Here is our target, pyridoxamine 5'-phosphate oxidase from Streptomyces: MSRATAELPAATRAFLTSPRTAAFTTLRPDGTPHVTPVRFSFDADTGLVRVTTRAGARKAWNVVAGGSAARVALCQADGFRWVTLEGRAAVTDDPARLAEAVRRYTNRYRAAPPAPPDLVVIEIAVDRVLSLNL

And here is the starting design, a 94-residue minibinder: MYTNEQIKRAVRKAVRRYQREHRPDAPVEAEIKLPDGDEETAREALVEDDGKTILLDDPDAELDGADEDLEVTVMWSDSDGEYQEATYEIGPDE

Computed backbone of the complex, before any changes:
């Protein structure tokens, strides 16, 4: 269990339950950043962020290309309030993990995500949390 | 070469067609490419629940097809949870 998420303040947890989008940053193979808006879920108990996407999406390719070193960041902001979740990411198409990602997305956004046949989930093991004005 | 505002306009037009055809009740996502483009050159967008606010990706590659129609694929899950998509061709002067 990451120390970064085990004792998150209540205000931080509450902010992250808001069904807002976030800016998600992955690194291209040449080290330049790629930033996309995403919908996501965060499990404070496990420290896991989940982002569903297509297998061919640039953000998925960037994580796969980074291998065990794939480090990413996700920032949810609302005016002056923000939280950044940083960690290492991996992509999976495992049916059970996909189903969990869909369930958590649906709980957060009150609607299921688009689930094309090539749906994958980017799982981010959060190890650092930054925030302001919560 | 298409600007981010032209791409956002194309997405809005595609979403309006989608809304007329499909009675949306779920968040939608969109991909935007040229007719001969592939997934690696596609732009990605999220469409907010208002159907008007477009959150566009940071470009991986420019859409450099002056005067070509954009292909906007709107993607969603229907009320049964089944994946759906519809592709709209949006011209530069639409």

The site has a hydrophobic stretch around the target's Val35, Pro37 and Val38, a loop of alanines and prolines from Ala111 to Pro116, and a scattering of positive charges: Arg28, Arg39, Arg54, Arg58 and Lys59. The binder meets it with strands and loops. Every structure and binding effect we discuss is computed, and none has been measured. We compare each mutant with the working design, the best one so far.

We begin with Glu39→Tyr, and this sequence is predicted to bind the target far more loosely. In its binder loop, Glu39 forms a salt bridge with the target's Arg54, despite the like charge of Asp118 nearby. With tyrosine, the binder cannot be placed reliably, plausibly because a bulky, neutral ring cannot replace that charge pair.

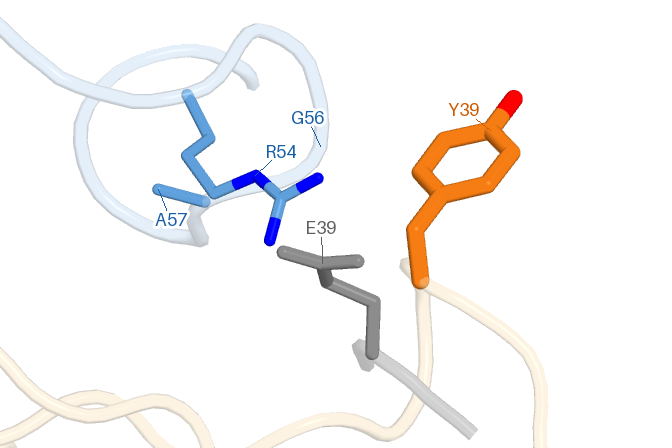
Glu39→Tyr beside Arg54, Gly56 and Ala57, with the old side chain gray, the new one orange and target residues blue. Here and below, any dashes link polar atoms that lie close in one sampled model; only those that persist from model to model count as bonds in the text.

Tyr18→Met with Glu40→Arg may make the binder more potent, by prediction. Position 18, in the first helix, makes no steady contact either way. In the loop, Glu40 only grazes the target's Arg58, while arginine lies against Trp61. Packing on that ring may outweigh the like charge of Arg58, although we cannot separate the mutations. Both enter the working design.

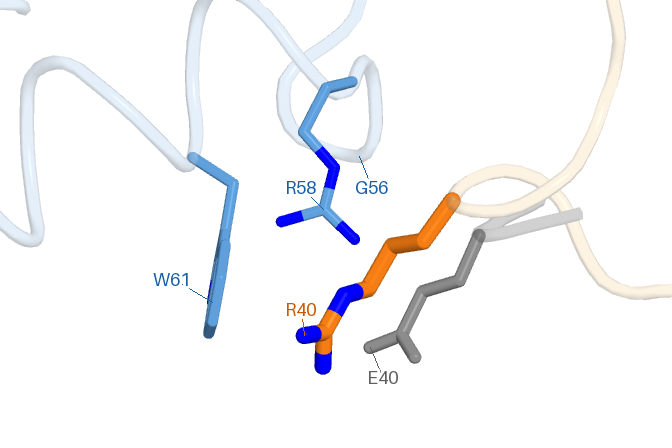
Glu40→Arg near the target's Gly56, Arg58 and Trp61.

Binding-wise, the Pro59→Gly variant is computed to be improved. Proline brushes the target's Arg28, and glycine brushes His34 too. The binder's Asp58 trades a backbone hydrogen bond to His34 for packing there and gains a hydrogen bond to the Val35 backbone, while its Asp60 lets go of Arg58. A more flexible loop may help Asp58 settle. We keep the glycine.

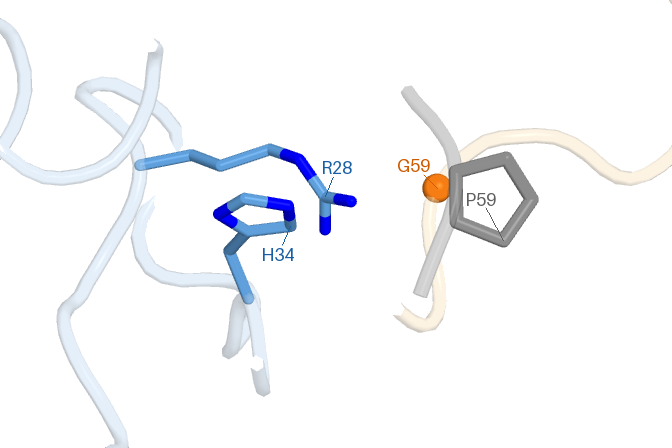
Pro59→Gly near the target's Arg28 and His34.

The Pro27→Phe variant is expected to bind less strongly. This loop position still touches the target's Arg39 and Ala111, but exchanges Tyr105 for Tyr109. Meanwhile the binder's Met75 and Ser77 lose their packing on Pro114 and Ala112, so in this background the ring may disturb the neighboring strand's fit.

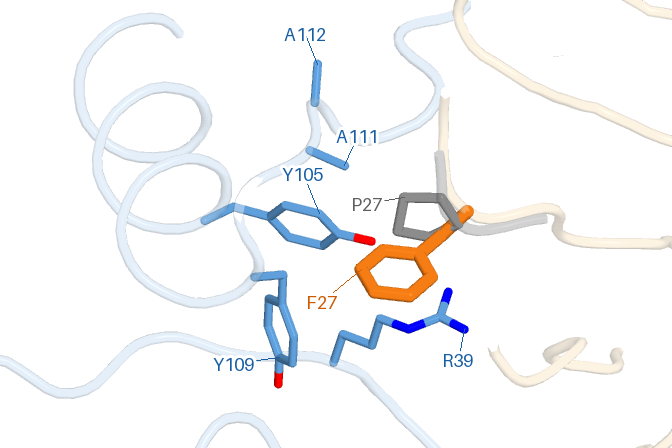
Pro27→Phe among the target's Arg39, Tyr105, Tyr109, Ala111 and Ala112.

The sequence containing Asn4→Asp, Ala30→Val and Ser77→Ala is predicted to bind more tightly. Positions 4 and 30 have no lasting target contact. On the fourth strand, Ala77 still rests on the target's Ala112 but gives up serine's hydrogen bond to the Pro113 backbone, and the binder's Pro27 leaves Tyr105. Alanine may suit this nonpolar patch, though the contacts don't explain the gain. We carry all three forward.

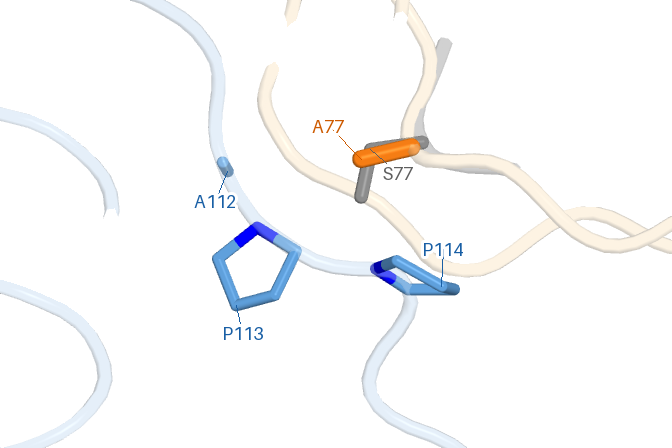
Ser77→Ala beside the target's Ala112, Pro113 and Pro114.

Together, Ala26→Pro, Pro27→Phe and Ser79→Ala leave the binder far less potent in the model. Pro26 skims the target's Arg39, position 27 moves from Ala111 to Pro114, and position 79 stays out of contact. The binder's Met75 gains packing on Arg54, but its Val28 loses a backbone hydrogen bond to Arg39, and its Leu46 leaves Thr21 and Arg39. That wider rearrangement may be the cost.

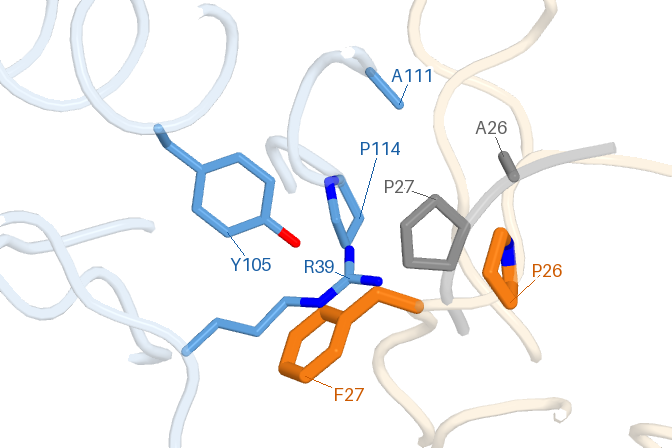
Pro27→Phe and Ala26→Pro near the target's Arg39, Tyr105, Ala111 and Pro114.

With Pro27→Phe alone in the current working design, predicted binding is essentially unchanged. The ring keeps the target's Arg39 and loses Ala111. Arg39 gains a salt bridge with the binder's Asp49 while parting from its Val28, Leu46 and Val47, apparently an even trade. So the same mutation can behave differently as the background changes. We keep proline.

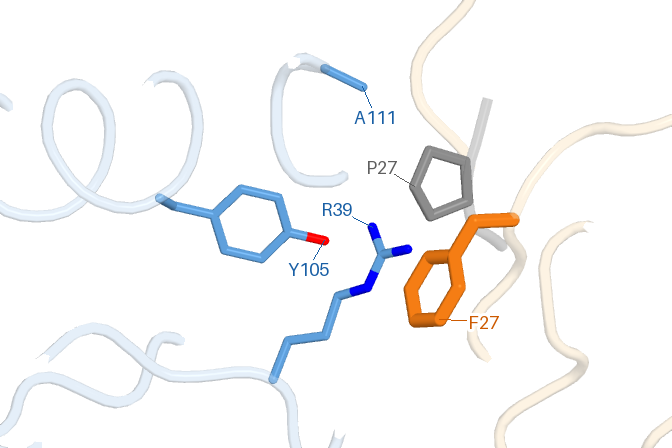
Pro27→Phe near the target's Arg39, Tyr105 and Ala111.

The variant with Arg40→Ile, Asp60→Leu and Ala77→Leu is expected to bind far less strongly. In the working design, Arg40 packs on the target's Trp61 and makes a backbone hydrogen bond to Arg58, Asp60 pairs with Arg28 and Arg58, and Ala77 touches Ala112. The mutant finds no dependable position. Lost charges or crowding could each be responsible.

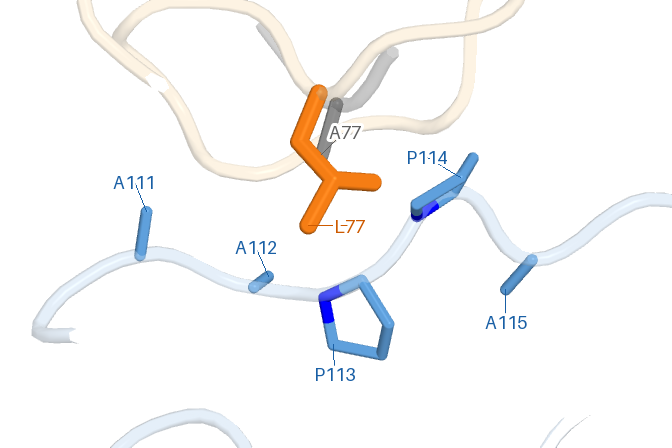
Ala77→Leu laid onto the earlier design's pose, beside target residues Ala111 to Ala115.

The sequence containing just Ser79→Ala is predicted to bind about as tightly as the working design. Neither side chain at this loop position engages the target, which fits that indifference. Serine stays.

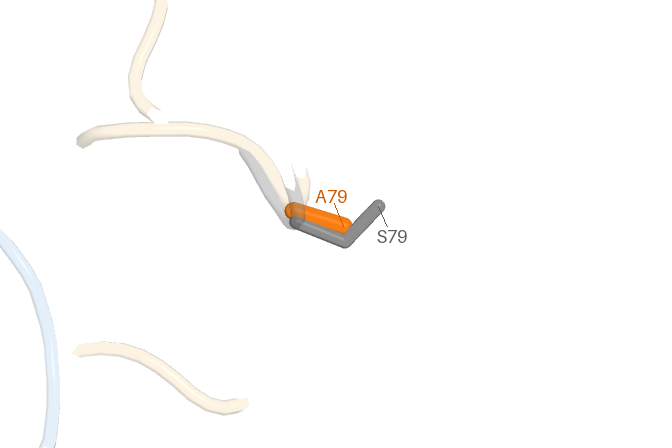
Ser79→Ala, with no target residue close enough to draw.

Tyr83→Leu may render the binder far less potent, according to the computation. From the fifth strand, tyrosine lies across the target's Pro114, Ala115 and Pro116. With leucine, no convincing complex emerges. Aromatic faces pack well against proline rings, and a shorter, branched side chain probably cannot cover the same surface.

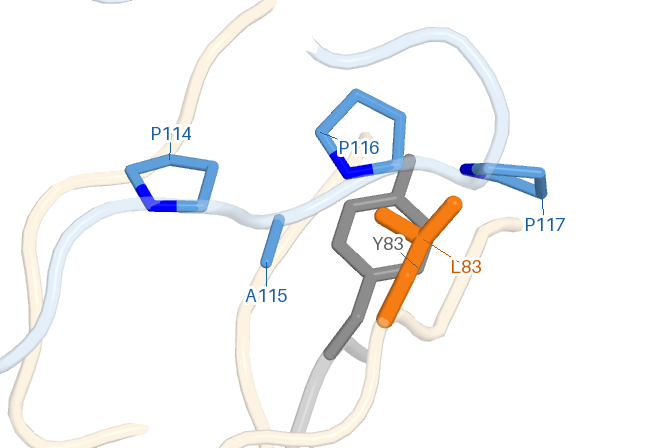
Tyr83→Leu beside the target's Pro114, Ala115, Pro116 and Pro117.

For Glu39→Lys with Leu46→Trp and Leu55→Phe, modelled binding is severely impaired. Lysine puts a positive charge where glutamate pairs with the target's Arg54. The leucines, on the second and third strands, fit against the target's Thr21 and Pro37, where larger rings may not have room. The binding mode becomes uncertain, and we cannot apportion the blame.

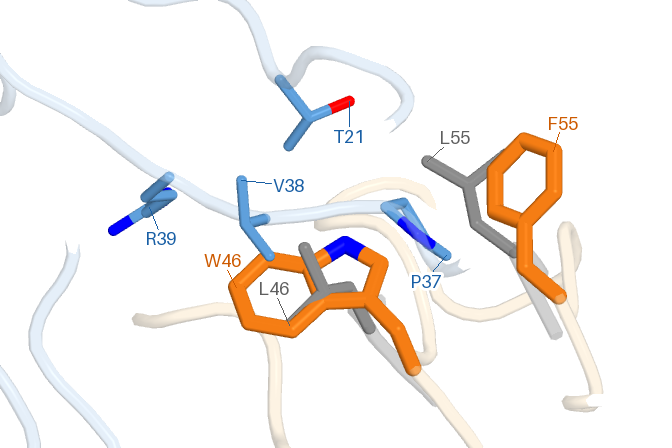
Leu46→Trp and Leu55→Phe near the target's Thr21, Pro37, Val38 and Arg39.

The Glu29→Met variant is expected to bind less strongly. On the first strand, both residues touch the target's Pro114, so the more hydrophobic one finds no new partner. The binder's Asp49 gains a salt bridge to Arg39, but its Pro27, Val28 and Leu46 lose contact with Ala111, Arg39 and Val38 respectively, which may explain the decline.

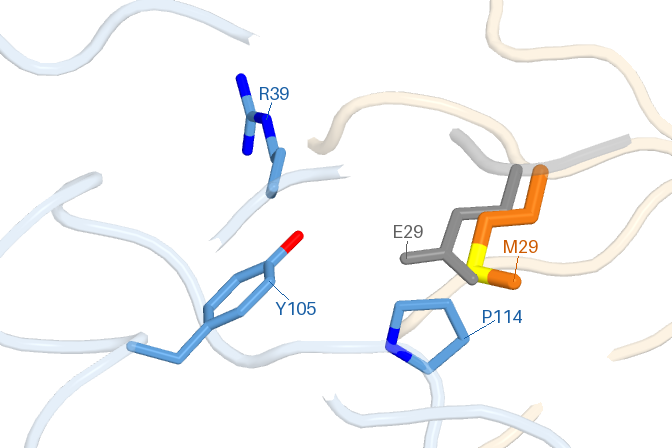
Glu29→Met near the target's Arg39, Tyr105 and Pro114.

The sequence containing Arg40→Tyr and Leu56→Met is predicted to bind far more loosely. Leu56, on the third strand, hardly reaches the target's Pro37, whereas Arg40 lies on Trp61. Losing arginine is a reasonable suspect, but the mutant's placement is too uncertain to tell, and position 56 could affect the fold.

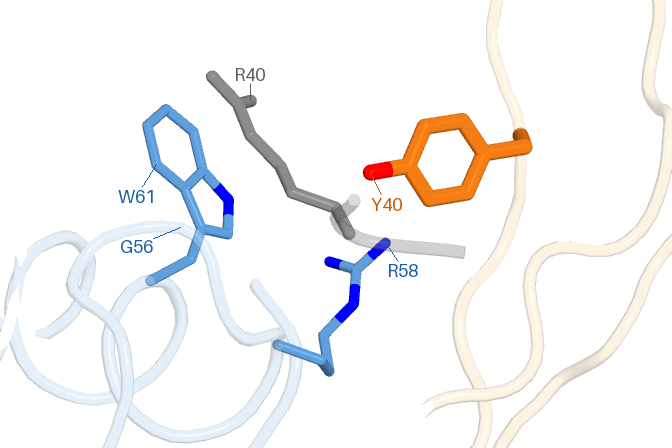
Arg40→Tyr laid onto the earlier design's pose, near the target's Gly56, Arg58 and Trp61.

Leu55→Ala, Asp57→Ser and Tyr83→Ile together make a far less potent binder in the prediction. Leu55 covers the target's Thr21 and Pro37, Asp57 hydrogen-bonds to His34 and packs on Thr36, and Tyr83 covers the proline-rich loop. All three get smaller, probably removing too much contact surface, and no trustworthy pose remains.

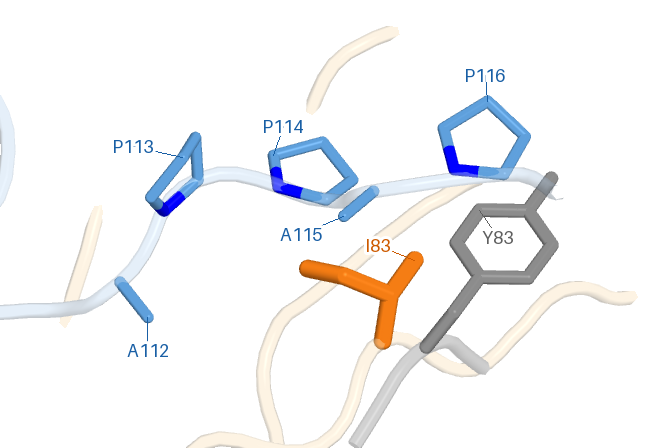
Tyr83→Ile laid onto the earlier design's pose, beside target residues Ala112 to Pro116.

Binding-wise, the variant with Arg40→Val, Glu44→Ser and Glu48→Asp is computed to be greatly impaired. Glu48 has no steady partner, but Glu44, on the second strand, forms a salt bridge with the target's Lys59. Serine lacks that charge, and valine lacks arginine's reach toward Trp61. Either loss might explain why the model cannot settle on a complex.

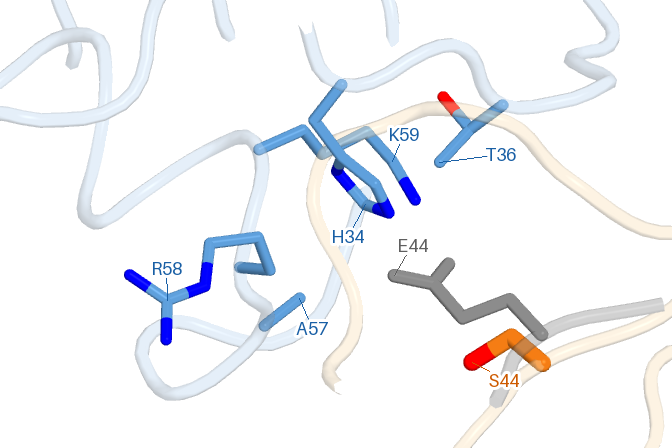
Glu44→Ser laid onto the earlier design's pose, near the target's His34, Thr36, Ala57, Arg58 and Lys59.

The variant with Pro24→Ala, Ala26→Pro and Pro27→Phe is expected to bind more strongly. Positions 24 and 26 make no steady contact. Phe27 keeps the target's Arg39 and leaves Ala111, and Arg39 again swaps the binder's Val28, Leu46 and Val47 for Asp49. We saw that exchange with phenylalanine alone, without a gain, so relocating the prolines may help through loop shape. All three join the working design.

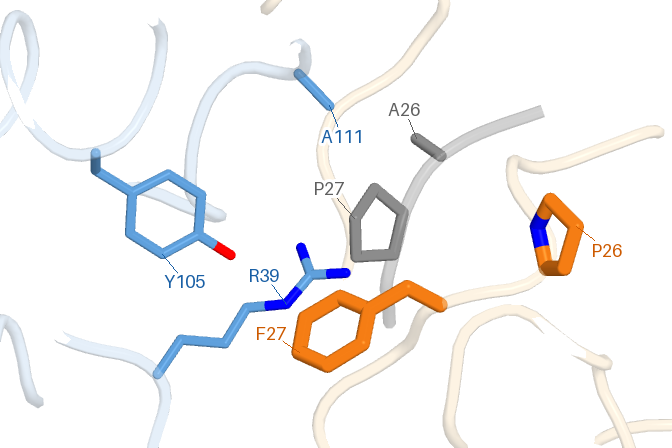
Pro27→Phe and Ala26→Pro near the target's Arg39, Tyr105 and Ala111.

The sequence containing Phe27→Ala, Glu39→Arg and Tyr83→Phe is predicted to bind far more loosely. These positions lose their respective holds on the target's Arg39, Arg54 and proline-rich loop, and the binder's Arg40 and Asp57 lose their hydrogen bonds as well. Repulsion from Arg54 could contribute, so this tells us little about tyrosine's hydroxyl.

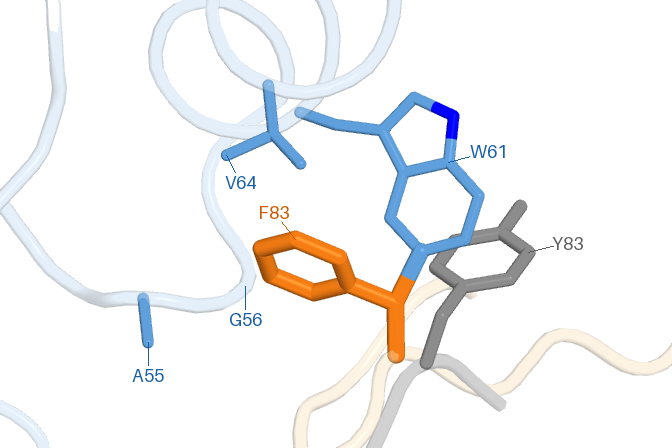
Tyr83→Phe with the old binder laid onto the new pose, near the target's Ala55, Gly56, Trp61 and Val64.

Arg40→Gln with Ala77→Leu may render the binder far less potent, the model suggests, and leaves its position unresolved. Glutamine offers less than arginine to lay against the target's Trp61, and leucine may crowd Ala112. Leucine has only appeared here alongside a change at position 40, so the two explanations stay entangled.

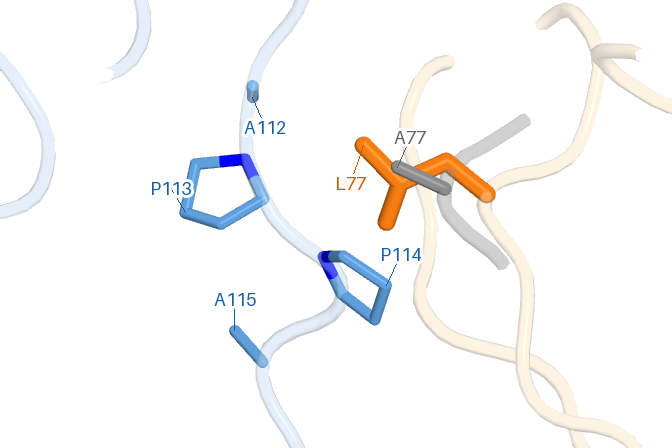
Ala77→Leu beside the target's Ala112, Pro113, Pro114 and Ala115.

With Phe27→Leu, Glu31→Gln and Glu39→Ser, predicted binding is heavily impaired. We remove the ring on the target's Arg39 and two negative charges near Arg54, one making a glancing contact and the other a salt bridge. No credible arrangement is found, consistent with Arg54 needing an acidic partner, though these mutations act together.

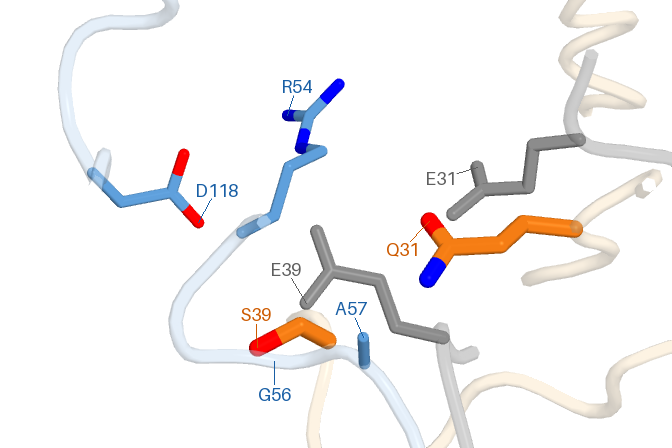
Glu39→Ser and Glu31→Gln near the target's Arg54, Gly56, Ala57 and Asp118.

Our best design carries Asn4→Asp, Tyr18→Met, Pro24→Ala, Ala26→Pro, Pro27→Phe, Ala30→Val, Glu40→Arg, Pro59→Gly and Ser77→Ala. It is predicted to bind far better than the start, with a confidently modelled interface: MYTDEQIKRAVRKAVRRMQREHRADPFVEVEIKLPDGDERTAREALVEDDGKTILLDDGDAELDGADEDLEVTVMWADSDGEYQEATYEIGPDE

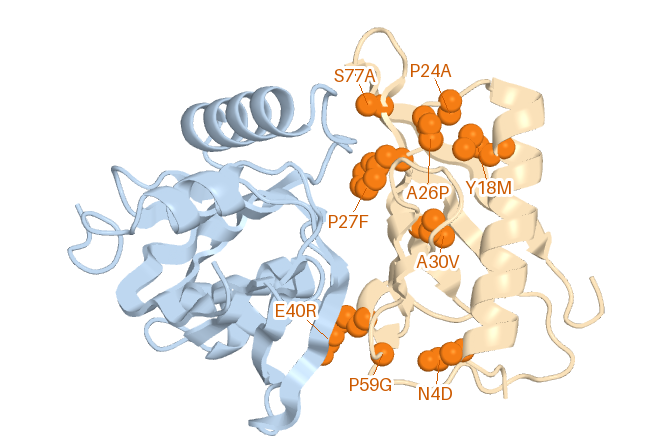
The final complex, target pale blue and binder pale orange, with side chains that differ from the start as orange spheres.

So what does this target want? The predictions favor glutamate at binder position 39, facing the target's Arg54, and tyrosine at 83, across Pro114 to Pro116. These have the clearest support from single mutations, along with flexible glycine at 59 and glutamate over methionine at 29.

With less direct evidence, they favor arginine at 40 against the target's Trp61, leucines at 46 and 55 around Pro37, and a small residue at 77 against Ala112. Acidic side chains complete the interface: the binder's Glu44 pairs with Lys59, its Asp49 with Arg39, its Asp58 and Asp60 with Arg28, and its Asp57 hydrogen-bonds to His34. Phenylalanine at 27 is favored only in a suitable loop, here with Ala24 and Pro26.

The predictions argue against removing or reversing the charge at 39 and against an aliphatic residue at 83. More tentatively, they discourage replacing Arg40 or adding bulk at 46, 55 and 77.